Reading a minibinder interface on an ArsR family regulator

The target is an ArsR family transcriptional regulator from an Acidimicrobiia bacterium, possibly just one domain of it. Its site is mostly helical, with an adjoining loop, and mixes hydrophobic side chains with arginines.

Target sequence: MVGDKHDLSSVFDALANVHRREVIRYLAIRPRSISELARLRSLSLPAIHKHIRVLEEAAMVKRRKIGRTNILALERAPLRLLQTWVEQFHPYWGSEAESLETYATYLNKTRETEESS

Starting binder, 66 residues: SKRERAIRLFQSMNRRFHERMRRSGFSPEEREVSMIDHITAMLDVMDKMMKNGEIDPDFEDFPPDN

Computed backbone of the complex, before any changes:
């Protein structure tokens, strides 16, 4: 499905700003009004709207009208791409053989990509 | 290398996150919030490292192709 695709690069671009990352954190707890987000970030309404537009264009948030209030809710599909990316950095536990093998494999792939640039 | 140092840092952050999740009786909602907090913290660190020249801007271009 073409409309279901999100690439990781667009998600990173949308989250390249600390205000936008914090908005995502707030929305993970519960949906919130735009006015509440402005207060939480100490931003003017025009400034928070600018950040929300970037998140909406990346399909990371969705606006819903409840009564007279616009409520912003988190869309989680793009965050699953980030989760997959994060999990490539295999955590170091007590199992040295497994951890070292995975880490070495990751470094070889990273090195090959770097040299092709 | 700088790239290797960044990878080791993120591995350490992943280890701490997984240890925290193991030690707690989280609900499904709490697990999701904790996962987003973890991802956000890693992005904050990555942003600071890029600004400090500790990793290159193309570091994030190494995701799985899935």
């Amino acid at each position: 499905m073409v409309g279901d695709k999100h690439d990781l690069s667009s998600v990173f671009d949308a989250l390249a700003n600390v205000h936008r990352r914090e908005v995502i954190r707030y929305l993970a707890i519960r949906p919130r009004s735009i006015s509440e987000l402005a207060r939480l970030r100490s931003l003017s309404l025009p400034a928070i709207h600018k950040h929300i537009r970037v998140l909406e264009e990346a399909a990371m948030v969705k606006r819903r009208k409840i009564g007279r209030t616009n409520i912003l809710a988190l869309e989680r599909a793009p965050l699953r791409l980030l989760q997959t990316w994060v999990e490539q950095f295999h955590p170091y536990w007590g199992s040295e053989a497994e951890s070292l093998e995975t880490y070495a494999t990751y470094l070889n792939k990273t090195r090959e990509t770097e040299e092709s640039s | 290398s700088k790239r290797e140092r960044a990878i080791r840092l993120f591995q350490s952050m992943n280890r701490r996150f997984h240890e925290r999740m193991r030690r707690s009786g989280f609900s499904p909602e709490e697990r999701e919030v904790s996962m987003i907090d973890h991802i956000t913290a890693m992005l904050d660190v990555m942003d600071k490292m890029m600004k400090n020249g500790e990793i290159d801007p193309d570091f994030e271009d190494f995701p799985p192709d899935n």

All structures and outcomes here are computed, with no laboratory measurement behind them. Each mutant is compared with the baseline, the best design so far. Residues belong to the binder unless marked as the target's.

1. In the starting binder, F10 rests on target F89, P63 rests on target W85, and R3 has no steady partner. With R3→K/F10→Y/P63→S, would binding get stronger? Prediction: no, it weakens, and no reliable pose emerges. Making two hydrophobic contacts more polar may be the cost, though the replacements cannot be judged separately.

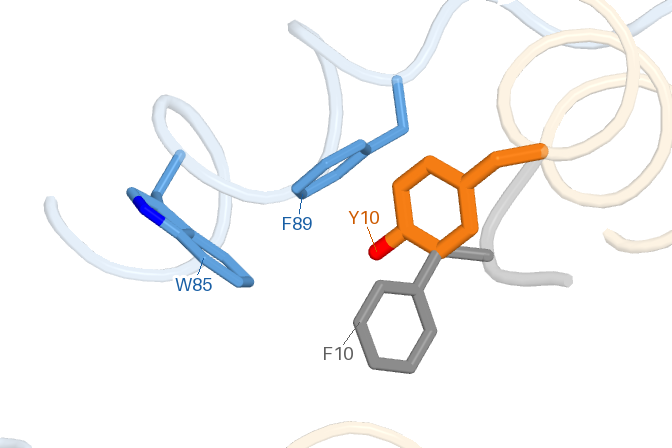
F10→Y near target W85 and F89, with the old side chain gray, the new one orange and target residues blue. Here and below, any dashes link polar atoms that lie close in one sampled model; the discussion ignores those that don't recur across predictions.

2. D37 forms a salt bridge with target R25, F62 grazes target W85 and Q88, and D58 has no regular contact. Which word fits binding by D37→N/D58→S/F62→Y, stronger or weaker? Prediction: stronger, and this becomes the baseline. The pose shifts, N37 only brushes target R25, S58 and Y62 hold no steady contacts, and V33 leaves target I29. These contacts do not explain the gain.

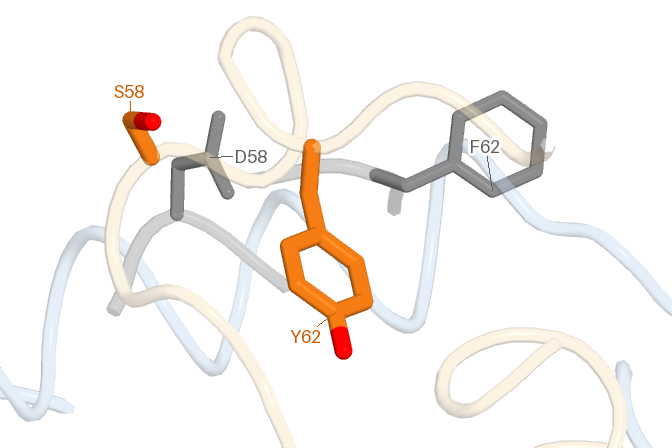
F62→Y and D58→S, with no target residue close enough to draw.

3. E32 lies against target R76 in a salt bridge, while I7 and M50 now lack steady partners. Would I7→Q/E32→D/M50→F bind more weakly than the baseline, or more strongly? Prediction: far more weakly, with no dependable pose. Aspartate has less reach, and the other replacements might disturb the binder's own helix packing.

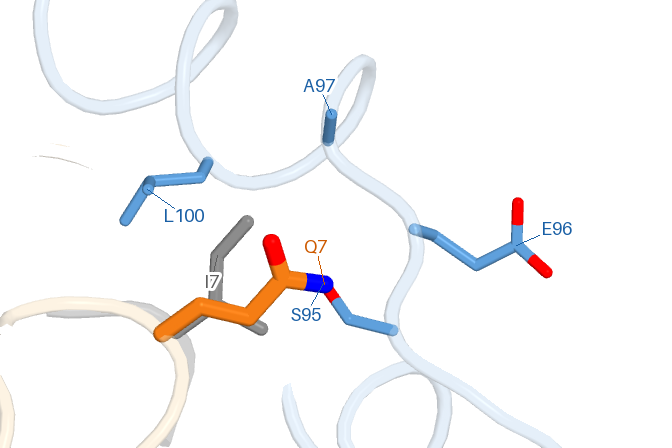
I7→Q near target S95, E96, A97 and L100.

4. F10 and N14 both touch target F89, N14 hydrogen-bonds to the backbone of target V86 and F89, and A41 grazes target R25. Is F10→L/N14→L/A41→G favourable for binding? Prediction: no, unfavourable, and the pose is uncertain. Leucine's side chain cannot make asparagine's hydrogen bonds, and glycine tends to loosen helices; either could contribute.

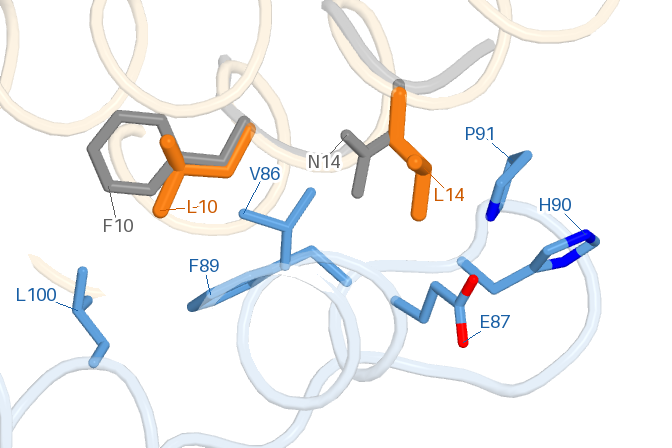
N14→L and F10→L near target V86, F89 and H90.

5. T40 packs against and hydrogen-bonds to target R25. D44 bridges to target R21 and R25, close to the like charge of target E22, and R3 makes no lasting contact. What happens to binding with R3→A/T40→A/D44→H? Prediction: it deteriorates sharply, leaving no credible pose. Losing the acid between two arginines, along with some bulk at position 40, is a plausible cause.

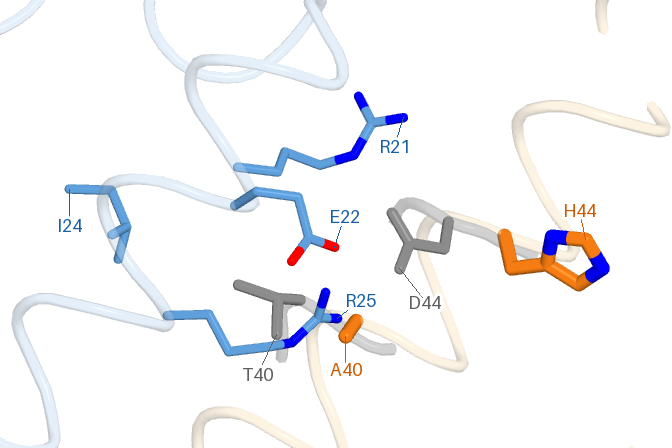
D44→H and T40→A near target R21, E22, I24 and R25.

6. A6 has no steady partner, F10 touches target F89, and D44 pairs with target R21 and R25. With A6→E/F10→V/D44→G, would binding strengthen? Prediction: no, it weakens greatly, and the binder cannot be placed reliably. Removing both an aromatic contact and the salt bridges probably strips support from both helices.

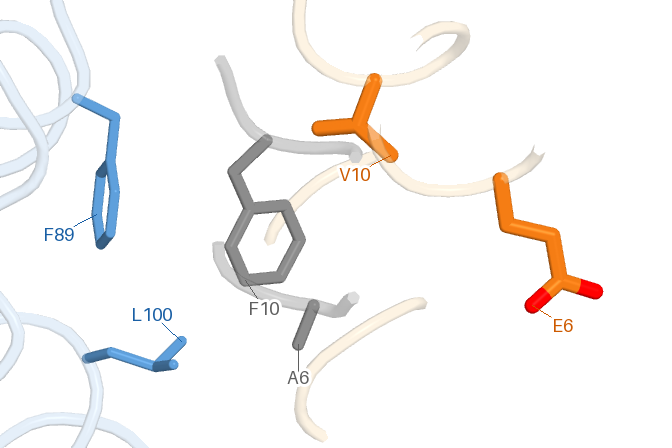
F10→V and A6→E near target F89 and L100.

7. L43 nestles against target F12, L15 and R21, E32 pairs with target R76, and F59 now has no regular contact. Is binding by E32→K/L43→A/F59→L stronger or weaker? Prediction: much weaker, without a trustworthy pose. Lysine would face a like charge and alanine would leave a hydrophobic hollow unfilled, so either may be responsible.

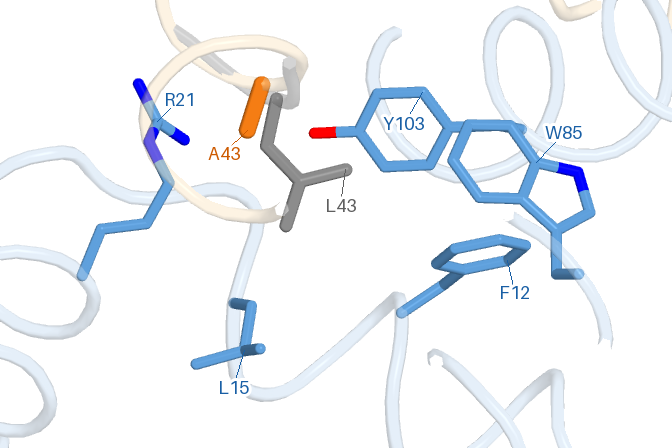
L43→A near target F12, L15, R21 and W85.

8. P63, in the binder's tail loop, has no steady target contact in this baseline. Would P63→L bind more weakly or more strongly? Prediction: far more strongly, and it becomes the baseline. The pose shifts and L63 settles on target W85. Leucine likely offers the tryptophan more hydrophobic surface while freeing the backbone from proline's constraint.

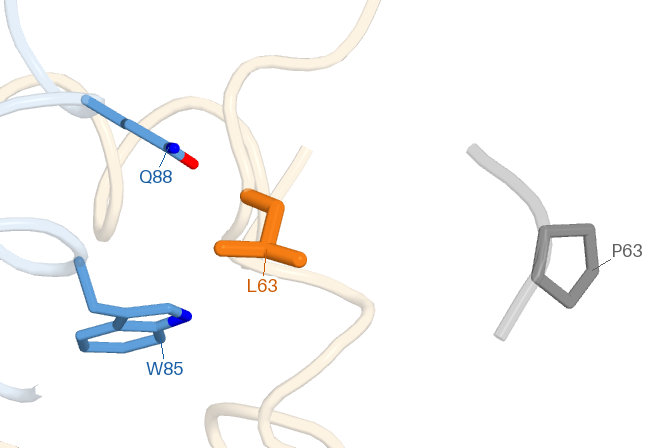
P63→L near target W85 and Q88.

9. I7 now leans on target F89, M35 lies against target Q83, and F17 has no steady partner. Does I7→T/F17→I/M35→S favour binding? Prediction: no, it is strongly unfavourable, with no convincing pose. Smaller polar side chains probably give up packing, and changing F17 could affect the binder's fold.

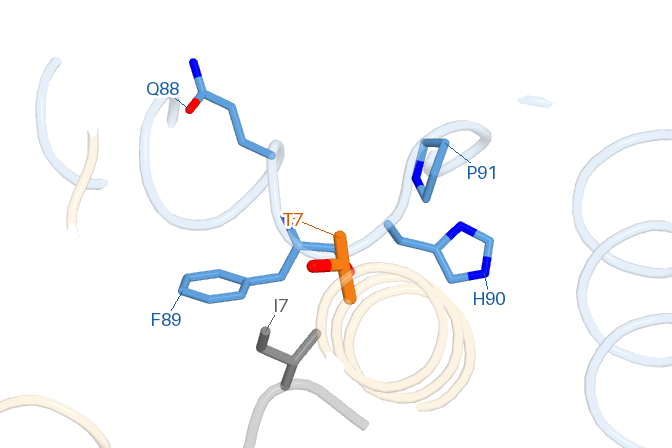
I7→T near target Q88, F89, H90 and P91.

10. E32 pairs with target R76, and M35 touches target Q83. What becomes of binding with E32→L/M35→L? Prediction: it falls steeply, and the pose is unresolved. Leucine cannot form the salt bridge, and its branched shape may fit position 35 less well than flexible methionine.

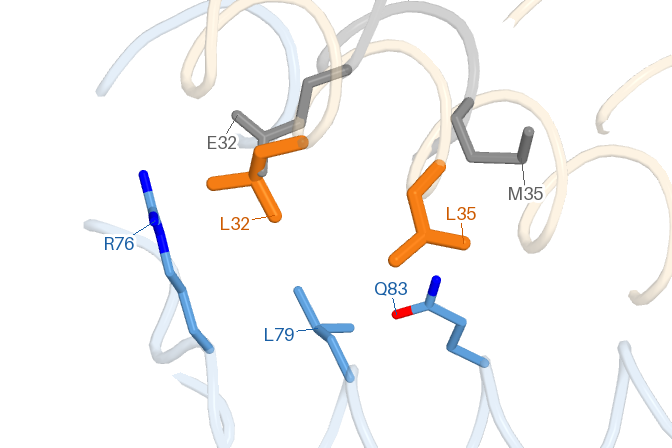
E32→L and M35→L near target R76, L79 and Q83.

11. N37 brushes target R25, and Y62 grazes target W85 and F89. Would restoring the starting residues, N37→D/Y62→F, strengthen binding? Prediction: no, it weakens. D37 regains its salt bridge to target R25, while F62 packs on target W85 and F89 and makes backbone hydrogen bonds to target W85 and Q88. Elsewhere, N14 and T40 gain packing, but P64 leaves target Q88 and F89, and D47 stops packing on target R21. Those losses may outweigh the attractive new contacts.

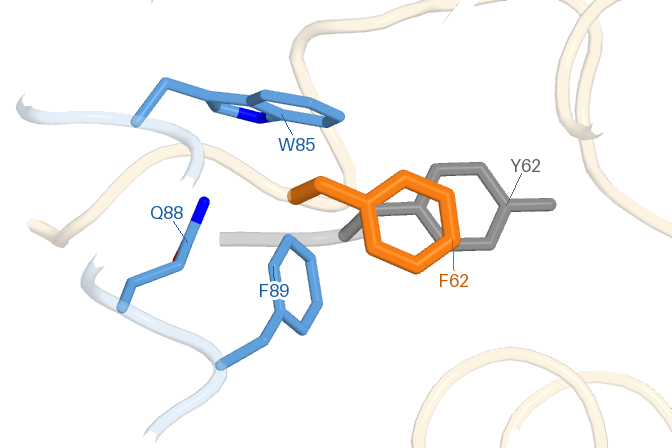
Y62→F near target W85, Q88 and F89.

12. E32 both packs on target R76 and pairs with its charge. Is binding with E32→D alone stronger or weaker? Prediction: weaker. D32 keeps both interactions, but D47 loses its packing on target R21. The shorter acid may tug the helix slightly out of place, suggesting that length matters as well as charge.

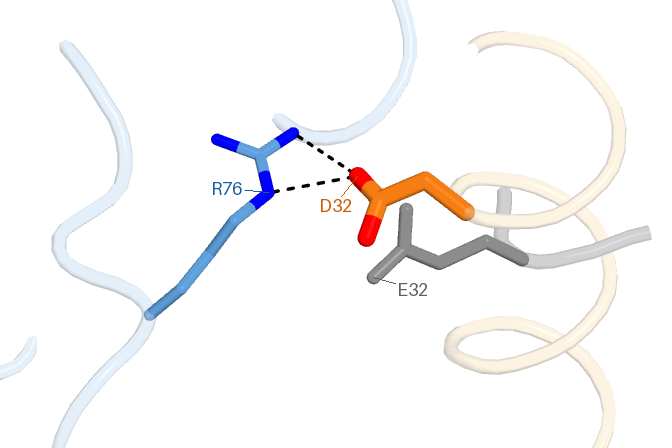
E32→D beside target R76.

13. T40 packs against and hydrogen-bonds to target R25, which A41 just reaches. Would T40→I/A41→S bind more weakly or more strongly? Prediction: more strongly, giving a new baseline. I40 packs on target R21, I24 and R25, while S41 and N37 now hydrogen-bond to target R25. The pair seems to divide the work: isoleucine covers the arginines' hydrocarbon stems and serine supplies a polar partner. Neither is tested alone.

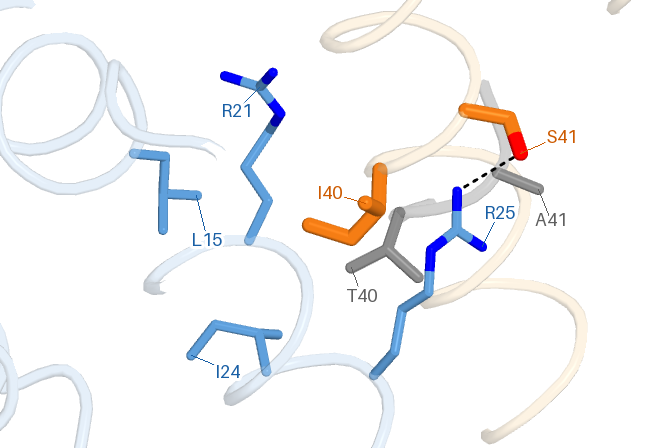
T40→I and A41→S near target L15, R21, I24 and R25.

14. I39 sits against target L82, Q83 and V86. Is I39→V favourable for binding? Prediction: neutral, so the baseline stays. V39 retains only target L82, and L43 loses target W85. L63, whose contact with that tryptophan had lapsed, regains it, perhaps offsetting the losses.

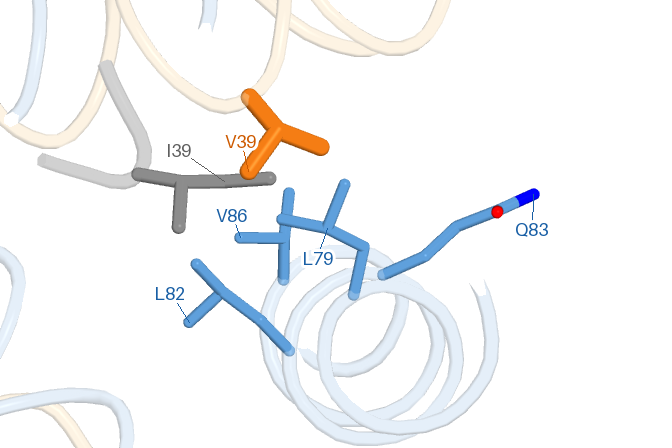
I39→V near target L79, L82, Q83 and V86.

15. I39 touches target L82, Q83 and V86, while P64 now has no steady partner. What happens to binding with I39→P/P64→V? Prediction: it stays about level. In a shifted pose, P39 touches target L82 and V86, and V64 finds no partner. H18 gains a hydrogen bond to target E87 as M35, N37 and L43 shed contacts. Proline usually strains a helix, but a compact nonpolar residue apparently suffices here.

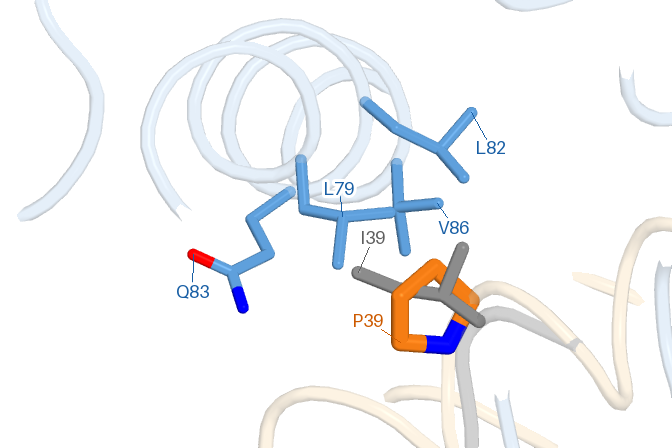
I39→P near target L79, L82, Q83 and V86.

16. P64 makes no lasting target contact. With P64→R, would binding get stronger? Prediction: no, it stays about the same. The pose shifts and H18 hydrogen-bonds to target E87, but R64 engages nothing steadily, which probably explains the indifference.

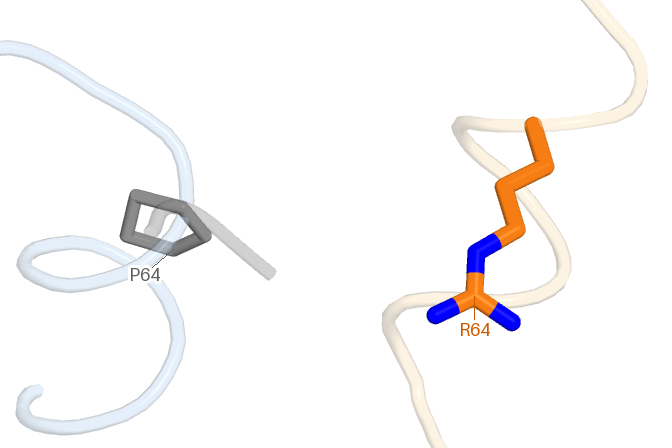
P64→R, with no target residue near enough to show.

17. N66, the binder's last residue, has no regular partner. Is binding with N66→Q stronger or weaker? Prediction: neither; about equal. Q66 is likewise unengaged, as might be expected of a similar amide at a loose end. New packing of R8 on target T102 and S12 on target Y103 brings no evident benefit.

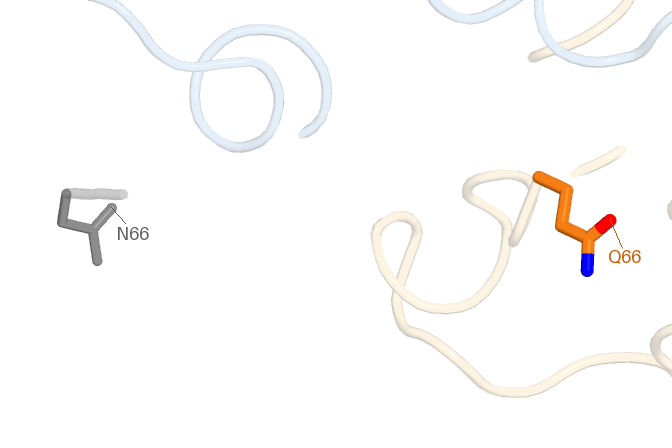
N66→Q, with no target residue within drawing distance.

18. M42 rests on target V86 and F89, while P64 and N66 lack steady contacts. Would M42→F/P64→R/N66→Q bind more weakly or more strongly? Prediction: neither; roughly equal. The pose shifts, F42 adds target W85, R64 packs on target F12 and bridges to target D13, and Q66 touches target Q88. L63 also engages target W85 and F89. The cost of ordering a flexible tail may cancel these gains.

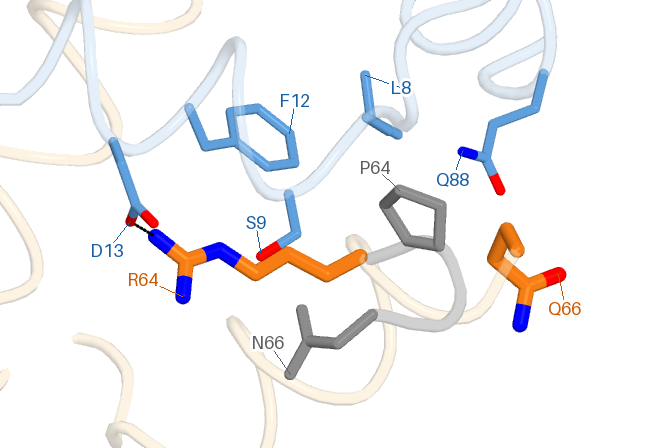
P64→R and N66→Q near target F12, D13 and Q88.

19. E4, early in the first helix, has no steady target contact. Does E4→A favour binding? Prediction: it is neutral. A4 makes no steady contact either, although the shifted pose parts M42 from target F89 and L43 from target W85. This position probably contributes little to the interface.

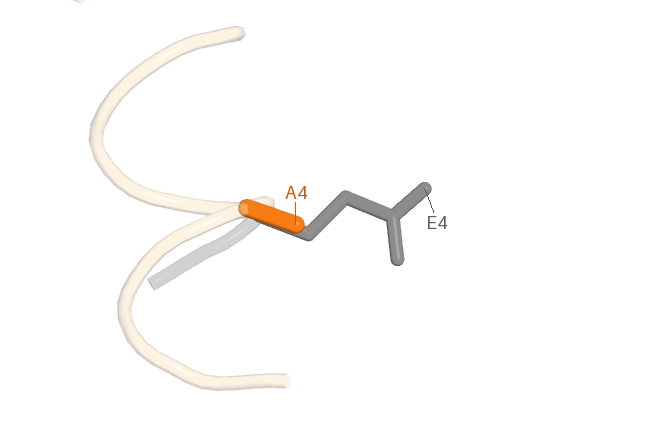
E4→A, with no target residue close enough to appear.

The best design overall is mutant 13, which carries D37→N/T40→I/A41→S/D58→S/F62→Y/P63→L. It is predicted to bind far better than the start, with a confidently modelled interface.

Final binder: SKRERAIRLFQSMNRRFHERMRRSGFSPEEREVSMINHIISMLDVMDKMMKNGEIDPSFEDYLPDN

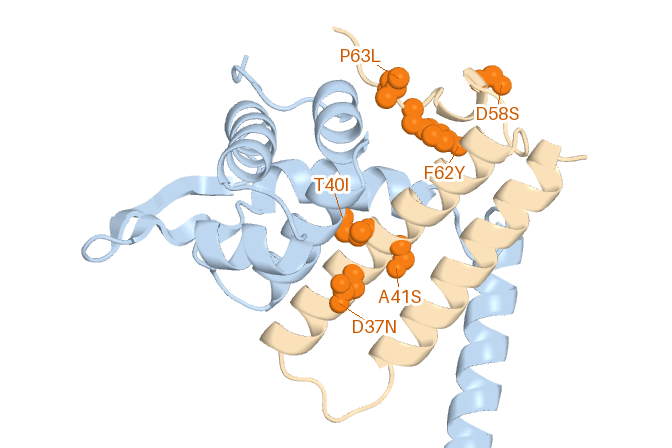
The final complex, with the target pale blue, the binder pale orange and side chains that differ from the start as orange spheres.

The predictions favor a hydrophobic face on the binder's second helix: I36 on target A28 and L79, I40 on target I24 and the neighbouring arginine stems, L43 on target F12 and L15, and M42 and M46 by target V86 and W85. Position 39 tolerates smaller nonpolar residues. On the first helix, F10 meets target F89 and N14 hydrogen-bonds to the target's backbone, though both are replaced only alongside other changes.

Around that core, the predictions favor polar partners for the target's arginines: glutamate rather than aspartate at 32 for target R76, acids at 44 and 47 for target R21, and N37 and S41 joining D44 at target R25. In the tail, leucine at 63 gives the largest predicted gain, although its contact with target W85 comes and goes and is not steady in the final model.

The predictions argue against removing the acids at 32 and 44, shrinking L43 or F10, and replacing M35, with the caution that these failures all come from combined replacements. Changes at 4, 64 and 66 bring no predicted benefit, and extra contacts alone are no reason to expect tighter binding.